Scientist: The surface this nanobody covers is a patch of strands and loops, rich in aromatic and basic side chains, on mitochondrial ribosomal protein S34 from Chloropicon roscoffensis.

The target is: MAAPLKQGVKLFEIVKKLPGLGIGRTVTRVTWPSDSYWRIVDVKPKVDGNSGKIWGYKVWKGEKQTSDHCKVFGSAKKVWTLLPKDAHPEKL

The starting binder is: QVQLVESGGGLVQAGGSLRLSCAASGSISSDDTMGWYRQAPGKQRELVAAIEGDGSTKYADSVKGRFTLSRDNAKNTVYLQMNSLKPEDTAVYYCNVESDYDYWGQGTQVTVSS

Predicted starting complex, target first:
Amino acid sequence: MAAPLKQGVKLFEIVKKLPGLGIGRTVTRVTWPSDSYWRIVDVKPKVDGNSGKIWGYKVWKGEKQTSDHCKVFGSAKKVWTLLPKDAHPEKL
Amino acid sequence: QVQLVESGGGLVQAGGSLRLSCAASGSISSDDTMGWYRQAPGKQRELVAAIEGDGSTKYADSVKGRFTLSRDNAKNTVYLQMNSLKPEDTAVYYCNVESDYDYWGQGTQVTVSS
Repeated sequence: MAAPLKQGVKLFEIVKKLPGLGIGRTVTRVTWPSDSYWRIVDVKPKVDGNSGKIWGYKVWKGEKQTSDHCKVFGSAKKVWTLLPKDAHPEKL
Repeated sequence: QVQLVESGGGLVQAGGSLRLSCAASGSISSDDTMGWYRQAPGKQRELVAAIEGDGSTKYADSVKGRFTLSRDNAKNTVYLQMNSLKPEDTAVYYCNVESDYDYWGQGTQVTVSS
């Protein structure tokens, strides 16, 4: 029997509480395997400070999926969680 | 569980056109992001085109104006119309659905001869 699905939050709810708006941190969907995540590259809050645009790149099963970054897909869905700071250190 | 089946790849001369299809089986939501990536030999996989649940699209700069992504939600299918093909478009093209899991097709080869 699978465990009950843990509920995540909208991505901006995570980043708005982080130092530097979470740039450089990794986030994932609560249903994704542990080696899969998005790394946050930029965050542009709206005037109200409670929503905004978030860019990053996806790593799926340990492999970066693009050579560049893009807007994080599905950021408004309540599916996100923050990974520990040292879970995926950057190369170099 | 979702399975993705790509079709429409093949060999075409430069300047030609192909239409790729990706049919999804299983449970997908109309608000899941669907799209296409490609990988040429010796290169990193790159995003080609994606369509989000709200219908907004993104294209790689190298394909803008030549490729058009569309989705038929009734058939759970996305289409990539590729026009004005160039030899540098040669790659394996992979369908992707980003949902509760990241689903990938097995890929379809596109070869553009000069």

Numbering is sequential along each chain, with no antibody scheme. What holds them together?

Colleague: Every structure and every shift in binding here is computed, with no measurement to confirm it. The binder's T33, L47, A50 and E52 gather around target F73. In CDR3, E98 forms salt bridges with target R29 and K58, while Y101 and D102 lie against target W60.

Scientist: Is binding gained or reduced with S99D/D102N, both in CDR3?

Colleague: Reduced, by prediction. Binder S99 had backbone hydrogen bonds to target R29 and W32, and D102 a salt bridge to target K58. The variant has no reliable pose, so neither change can be singled out. The starting binder remains the running best.

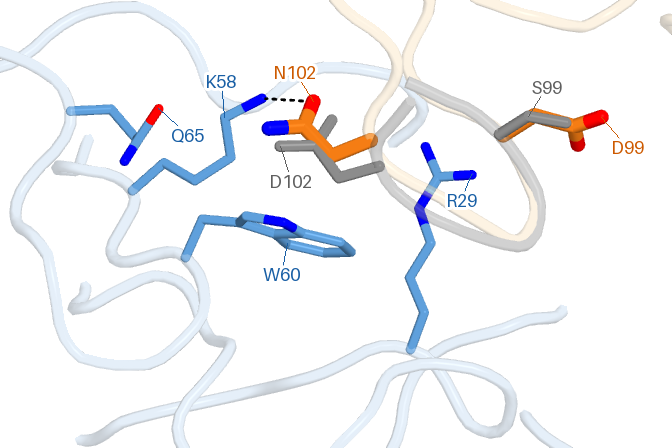
S99D and D102N near target R29, K58, W60 and Q65, with old side chains gray, new ones orange and target residues blue. The close-ups each come from a single predicted structure, whose polar contacts are dashed; some don't hold up in repeat predictions, and the text doesn't count them.

Scientist: Real talk, is K58F/D102N bad news for binding?

Colleague: No, good news: predicted binding rises sharply. The binder's K58, in CDR2, had no stable partner, whereas F58 packs against target C70 and F73. Binder N102 trades the salt bridge for hydrogen bonds to target K58 and Q65, staying against W60. Replacing a positive charge with a ring plausibly suits this basic, aromatic surface, though the changes share the credit. This becomes the running best.

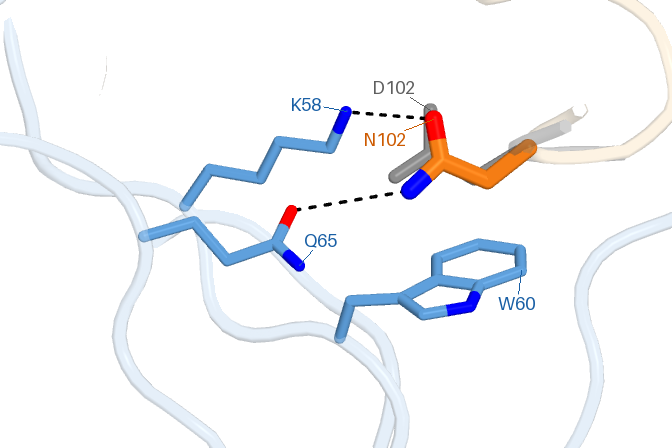
D102N beside target K58, W60 and Q65.

Scientist: Is E52L/S99T/N102G neutral as far as binding goes?

Colleague: No, it's predicted to be very detrimental, and no dependable pose emerges. In CDR2, binder E52 paired with target K71 and hydrogen-bonded to the backbone of G74, which leucine's side chain cannot do. Glycine also removes the amide at binder 102.

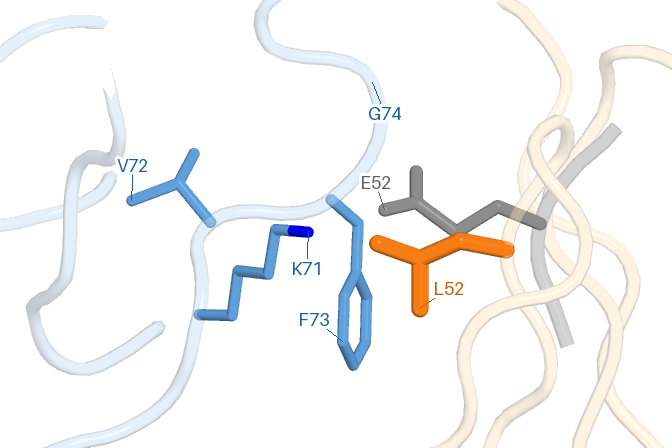
E52L beside target K71, V72, F73 and G74.

Scientist: How would T33I/Y101L/N102D change the binder's engagement with the target?

Colleague: It weakens modelled engagement, and the binder shifts. In CDR1, I33 leaves target F73 for G74 and K77. Binder L101 rests on target T31 instead of P33 and W60, and D102 bonds to T31 and W32 instead of K58 and Q65. Restoring the acid doesn't restore its old salt bridge.

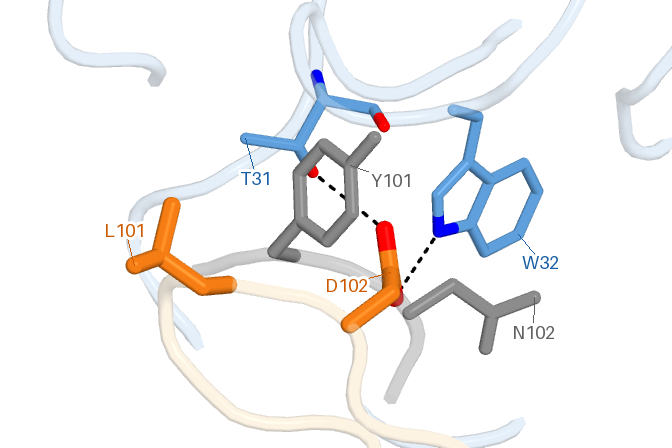
N102D and Y101L near target T31 and W32, with the old binder laid onto the new pose.

Scientist: Does T33V/F58Y/Y101D gain or lose binding?

Colleague: It loses, in the prediction. Binder V33 and Y58 both still meet target F73, but Y58 lacks the contact with C70. Binder D101 only grazes target W60, where tyrosine packed and also hydrogen-bonded to K61. An acid may be a poor neighbour for that ring.

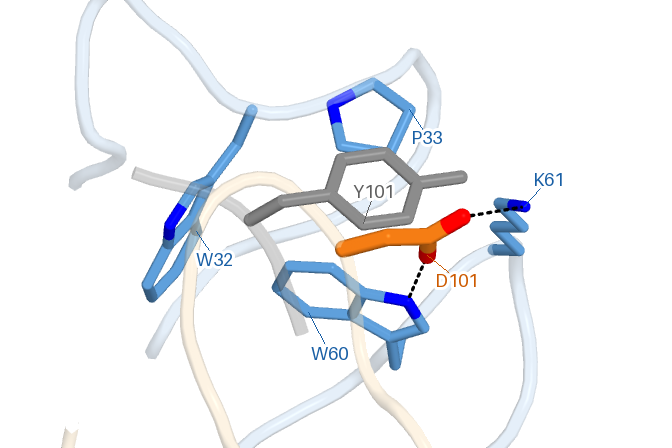
Y101D near target W32, P33, W60 and K61.

Scientist: Is F58A/S99W/N102F bad news?

Colleague: Yes, predicted binding suffers badly, with no trustworthy pose. Alanine removes the binder's ring beside target F73, while two bulky rings replace small polar residues in CDR3. Lost packing or crowding could be responsible.

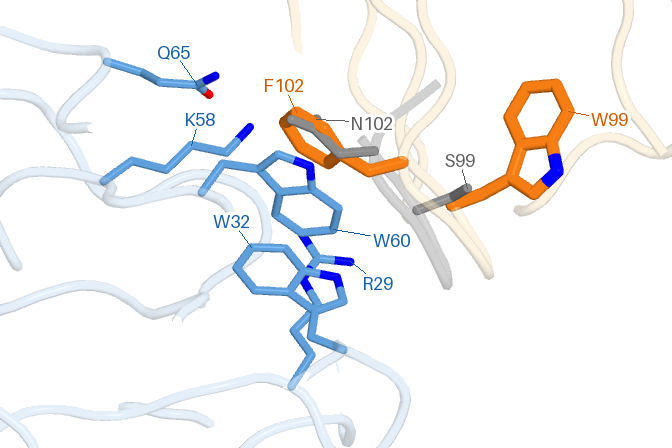
N102F and S99W laid onto the earlier design's pose, near target R29, W32, K58, W60 and Q65.

Scientist: Is F58M/Y101M/N102Y a neutral change?

Colleague: No, it's computed to be highly detrimental, and the pose is unresolved. Flexible methionines replace the binder rings that met target F73 and W60, and tyrosine probably cannot reproduce the compact hydrogen bonding of binder N102.

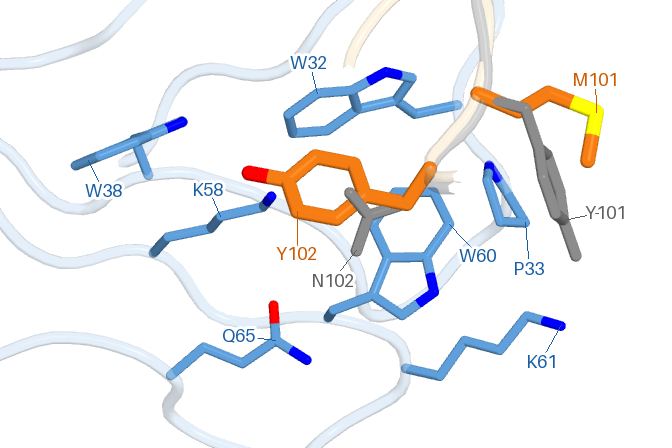
N102Y and Y101M laid onto the earlier design's pose, near target W32, W60, K58 and Q65.

Scientist: What does T33V/G53S do to engagement?

Colleague: It weakens it, by prediction. Binder V33 packs against target F73 as threonine did, and CDR2 position 53 has no lasting contact either way. Binder D31 even gains a backbone hydrogen bond to target K77, so the contacts don't explain the drop.

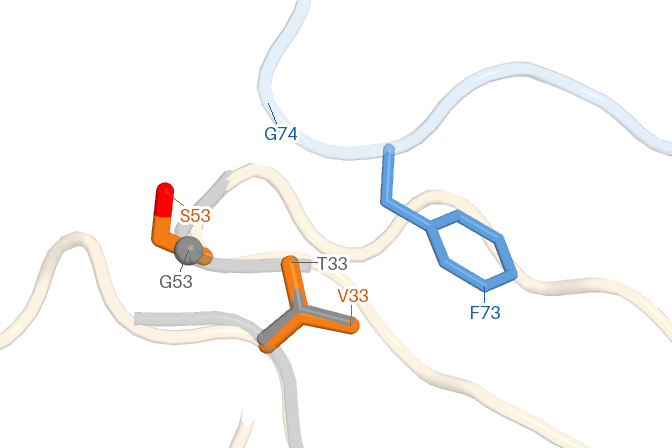
T33V and G53S near target F73 and G74.

Scientist: Is binding gained or reduced with S30D/Y101G?

Colleague: Reduced, the prediction says. Binder position 30, in CDR1, stays clear of the target. G101 merely brushes target W32 and W60, giving up tyrosine's packing and its bond to K61, with nothing apparent in return.

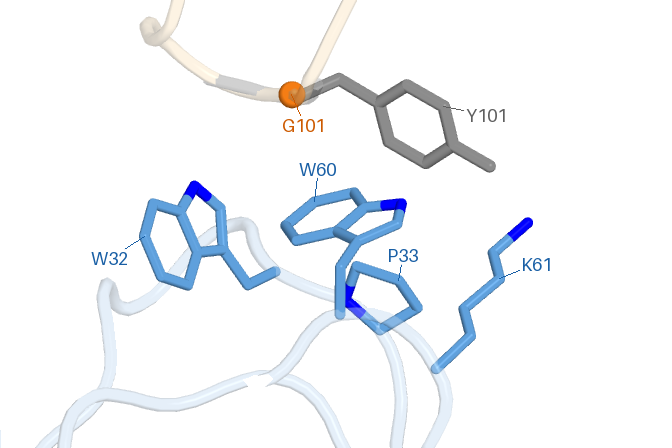
Y101G near target W32, P33, W60 and K61.

Scientist: Real talk, does T33I/E52L/N102M hurt?

Colleague: Yes, expected binding falls steeply, and the binder finds no convincing placement. All these replacements are hydrophobic. Losing the polar links from binder E52 to target K71, and from N102 to target K58 and Q65, is a plausible cause.

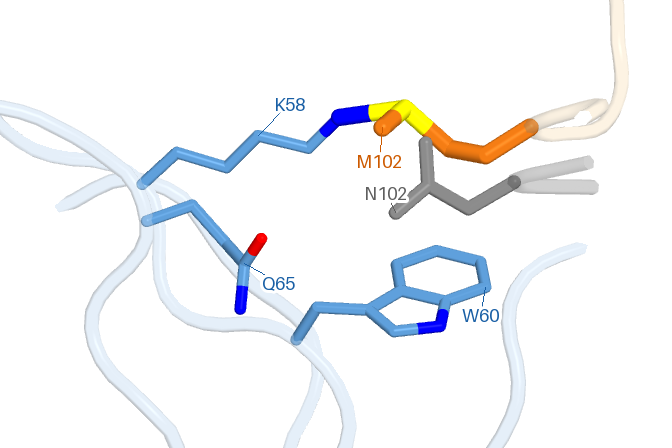
N102M beside target K58, W60 and Q65.

Scientist: Is E52P/F58R/Y101L neutral for binding?

Colleague: No, it's strongly detrimental in the prediction, without a reliable pose. Proline removes the binder's acid near target K71 and constrains CDR2, while R58 brings positive charge toward that same region. Binder 101 loses its ring too, so the blame can't be divided.

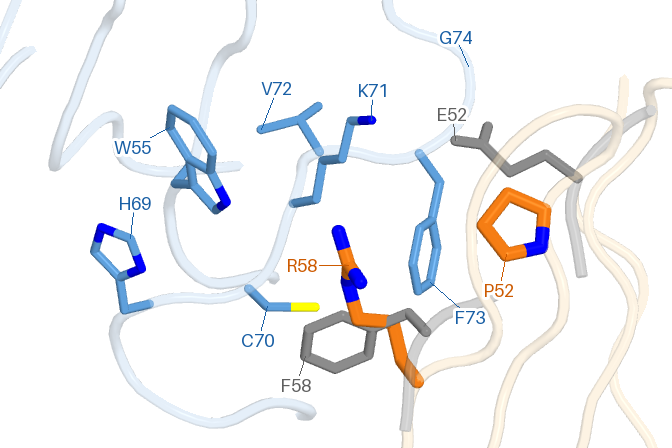
F58R and E52P near target W55, C70, K71, F73 and G74.

Scientist: How would T33V/S99D change engagement?

Colleague: It greatly weakens modelled engagement. Binder V33 stays on target F73, and D99 keeps the backbone bond to W32 while adding a salt bridge to K77. But binder E98 comes off target F73, and Y101 off P33 and W60. The new charge pair may come at the cost of its neighbours' fit.

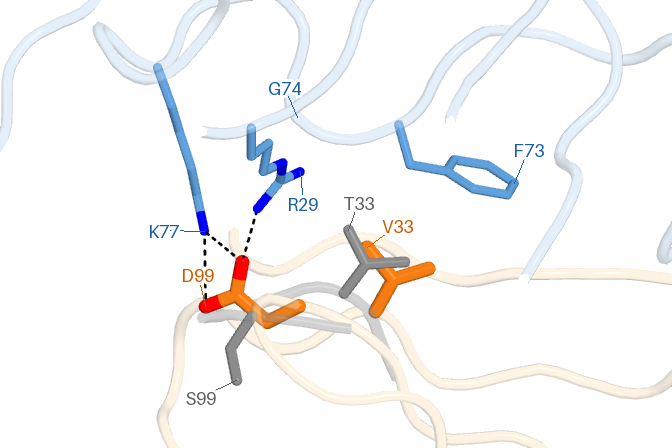
S99D and T33V near target R29, F73, G74 and K77.

Scientist: Does E98D/Y101D bring a gain or a reduction?

Colleague: A predicted reduction. Binder D98 keeps the salt bridges to target R29 and K58 but, one carbon shorter, loses glutamate's packing against W32, K58 and F73. D101 hardly reaches target W60, and binder E52 and F58 slip off F73. Charge alone seems insufficient at 98.

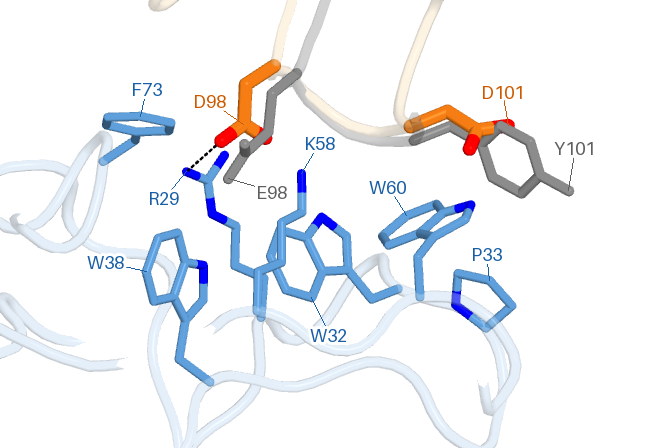
E98D and Y101D near target R29, W32, K58, W60 and F73.

Scientist: Is S56N/S99L bad news for binding?

Colleague: Yes, computed binding suffers. In CDR2, binder S56 hydrogen-bonded to target K71, which N56 only skims. Binder L99 moves its backbone bond from target W32 to R29, and Y101 loses its bond to K61. Leucine's extra bulk earns no visible packing.

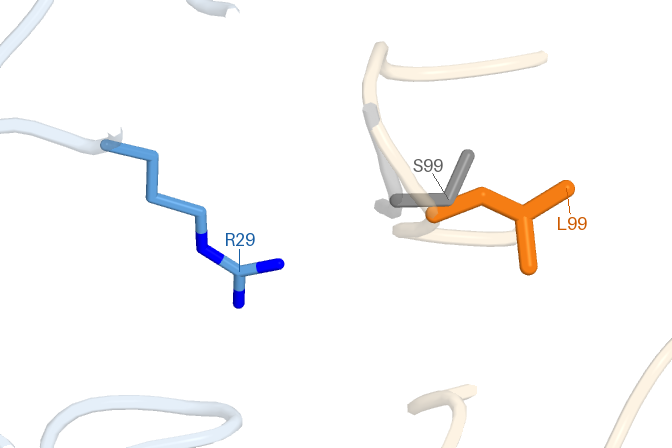
S99L beside target R29.

Scientist: Would S99A/D100S/Y101L be neutral?

Colleague: No, it's predicted to be severely detrimental. Binder A99 bonds through its backbone to target R29 instead of W32. S100 keeps the backbone bond to target T31 but loses its packing there, and L101 abandons W60. With binder E98 also leaving target W32, the whole loop appears less well seated.

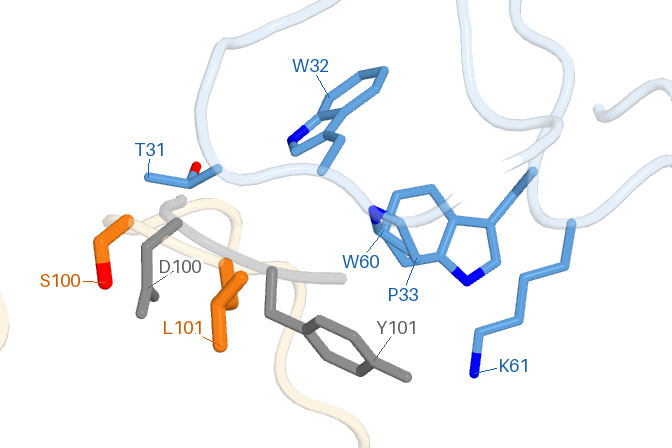
Y101L and D100S near target T31, W32, P33, W60 and K61.

Scientist: And engagement with E98D/S99D/Y101D?

Colleague: Far weaker, as modelled, and the pose moves. Binder D98 loses both salt bridges, instead meeting target R29 through a backbone bond and resting on K77. D99 and D101 make only glancing contacts. Even on a basic surface, acids seem to need precise placement.

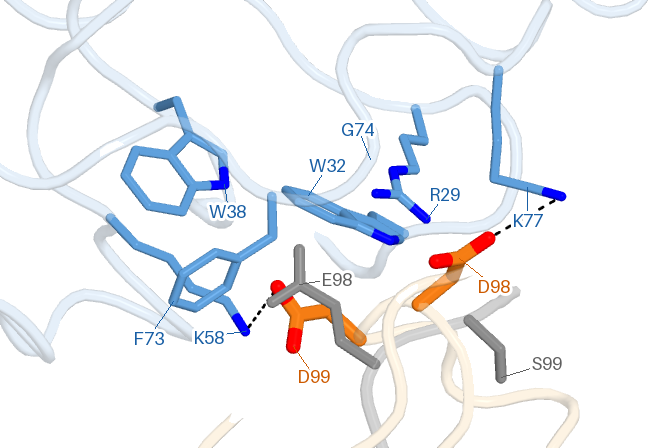
E98D and S99D near target R29, W32, K58, F73 and K77.

Scientist: Is binding gained or reduced with M34I/S99D/Y101G?

Colleague: Gained, by prediction. Binder D99 forms salt bridges with target R29 and K77 and keeps the backbone bond to W32. G101 gives up the ring's contacts, and CDR1 position 34 has no steady partner before or after. Binder D32 loses its bridge to target K77, but framework Y37 now meets target T66, and Q44 and R45 meet S67.

S99D and Y101G each appeared in losing designs, so context matters. Perhaps glycine lets the loop accommodate D99, though M34I could contribute. This is the new running best.

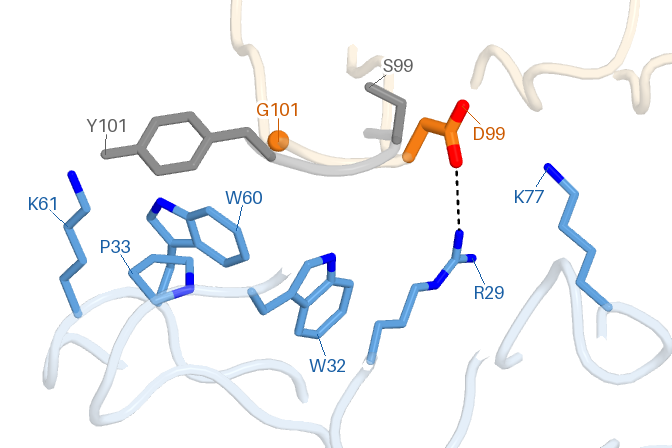
S99D and Y101G near target R29, W32, W60 and K77.

Scientist: Real talk, is D32E/F58K/E98Q bad news?

Colleague: Yes, predicted binding drops heavily, leaving no credible pose. Binder D32 had no steady contact here, but F58 packed against target W55, K71 and F73, and E98 bridged R29 and K58. Losing the ring and the charge together probably undermines both sites.

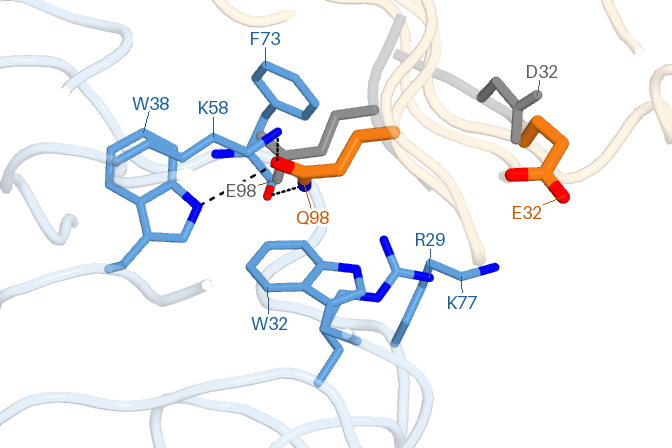
E98Q and D32E near target R29, W32, K58, F73 and K77.

Scientist: Is T33V/G53S/D99N neutral as far as binding goes?

Colleague: No, it's predicted to be beneficial. Binder V33 stays on target F73, and S53 still has no steady partner. N99 gives up both salt bridges but keeps the backbone bond to target W32, while framework W104 gains packing on T66. T33V/G53S lost earlier, but the background differs too, so D99N can't take sole credit, and the contacts explain little. This becomes the running best.

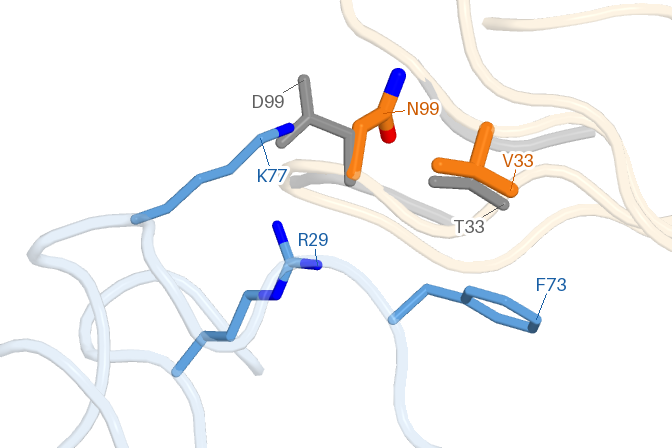
D99N and T33V near target R29, F73 and K77.

Scientist: Which design is best overall?

Colleague: That one, carrying T33V/M34I/G53S/K58F/S99N/Y101G/D102N. It has a confident modelled interface and is predicted to bind far better than the start.

Its sequence is: QVQLVESGGGLVQAGGSLRLSCAASGSISSDDVIGWYRQAPGKQRELVAAIESDGSTFYADSVKGRFTLSRDNAKNTVYLQMNSLKPEDTAVYYCNVENDGNYWGQGTQVTVSS

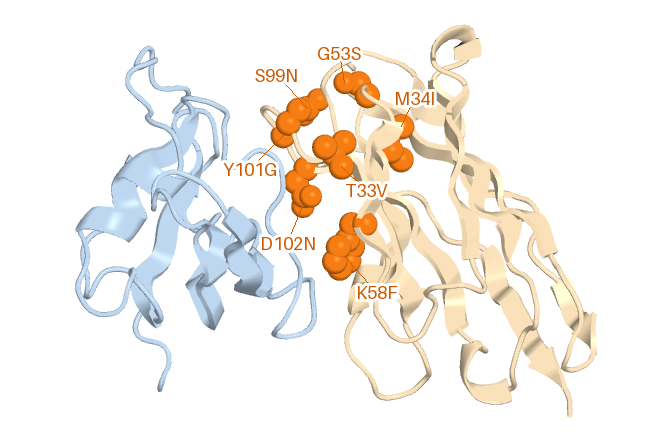
The whole final complex, target pale blue and binder pale orange, with side chains that differ from the start as orange spheres.

Scientist: So what does this target want from a binder?

Colleague: The predictions favor nonpolar cover for target F73, supplied by binder V33, L47, A50 and a phenylalanine at 58. They favor glutamate at binder 98, which pairs with target R29 and K58 and is long enough to pack against W32. At binder 102 they favor asparagine, hydrogen-bonding to target K58 and Q65 beside W60. Framework Y37, Q44, R45 and W104 hold the target loop from K64 to S67.

Binder 99 and 101 depend on context. The best combination pairs a small polar residue at 99, its backbone bonded to target W32, with glycine at 101.

Since changes came in groups, the warnings are inferences. The predictions disfavor shortening or neutralizing binder E98, replacing E52 with leucine or proline, putting positive charge at 58, placing bulky hydrophobic residues at 99 or 102, and crowding CDR3 with aspartates.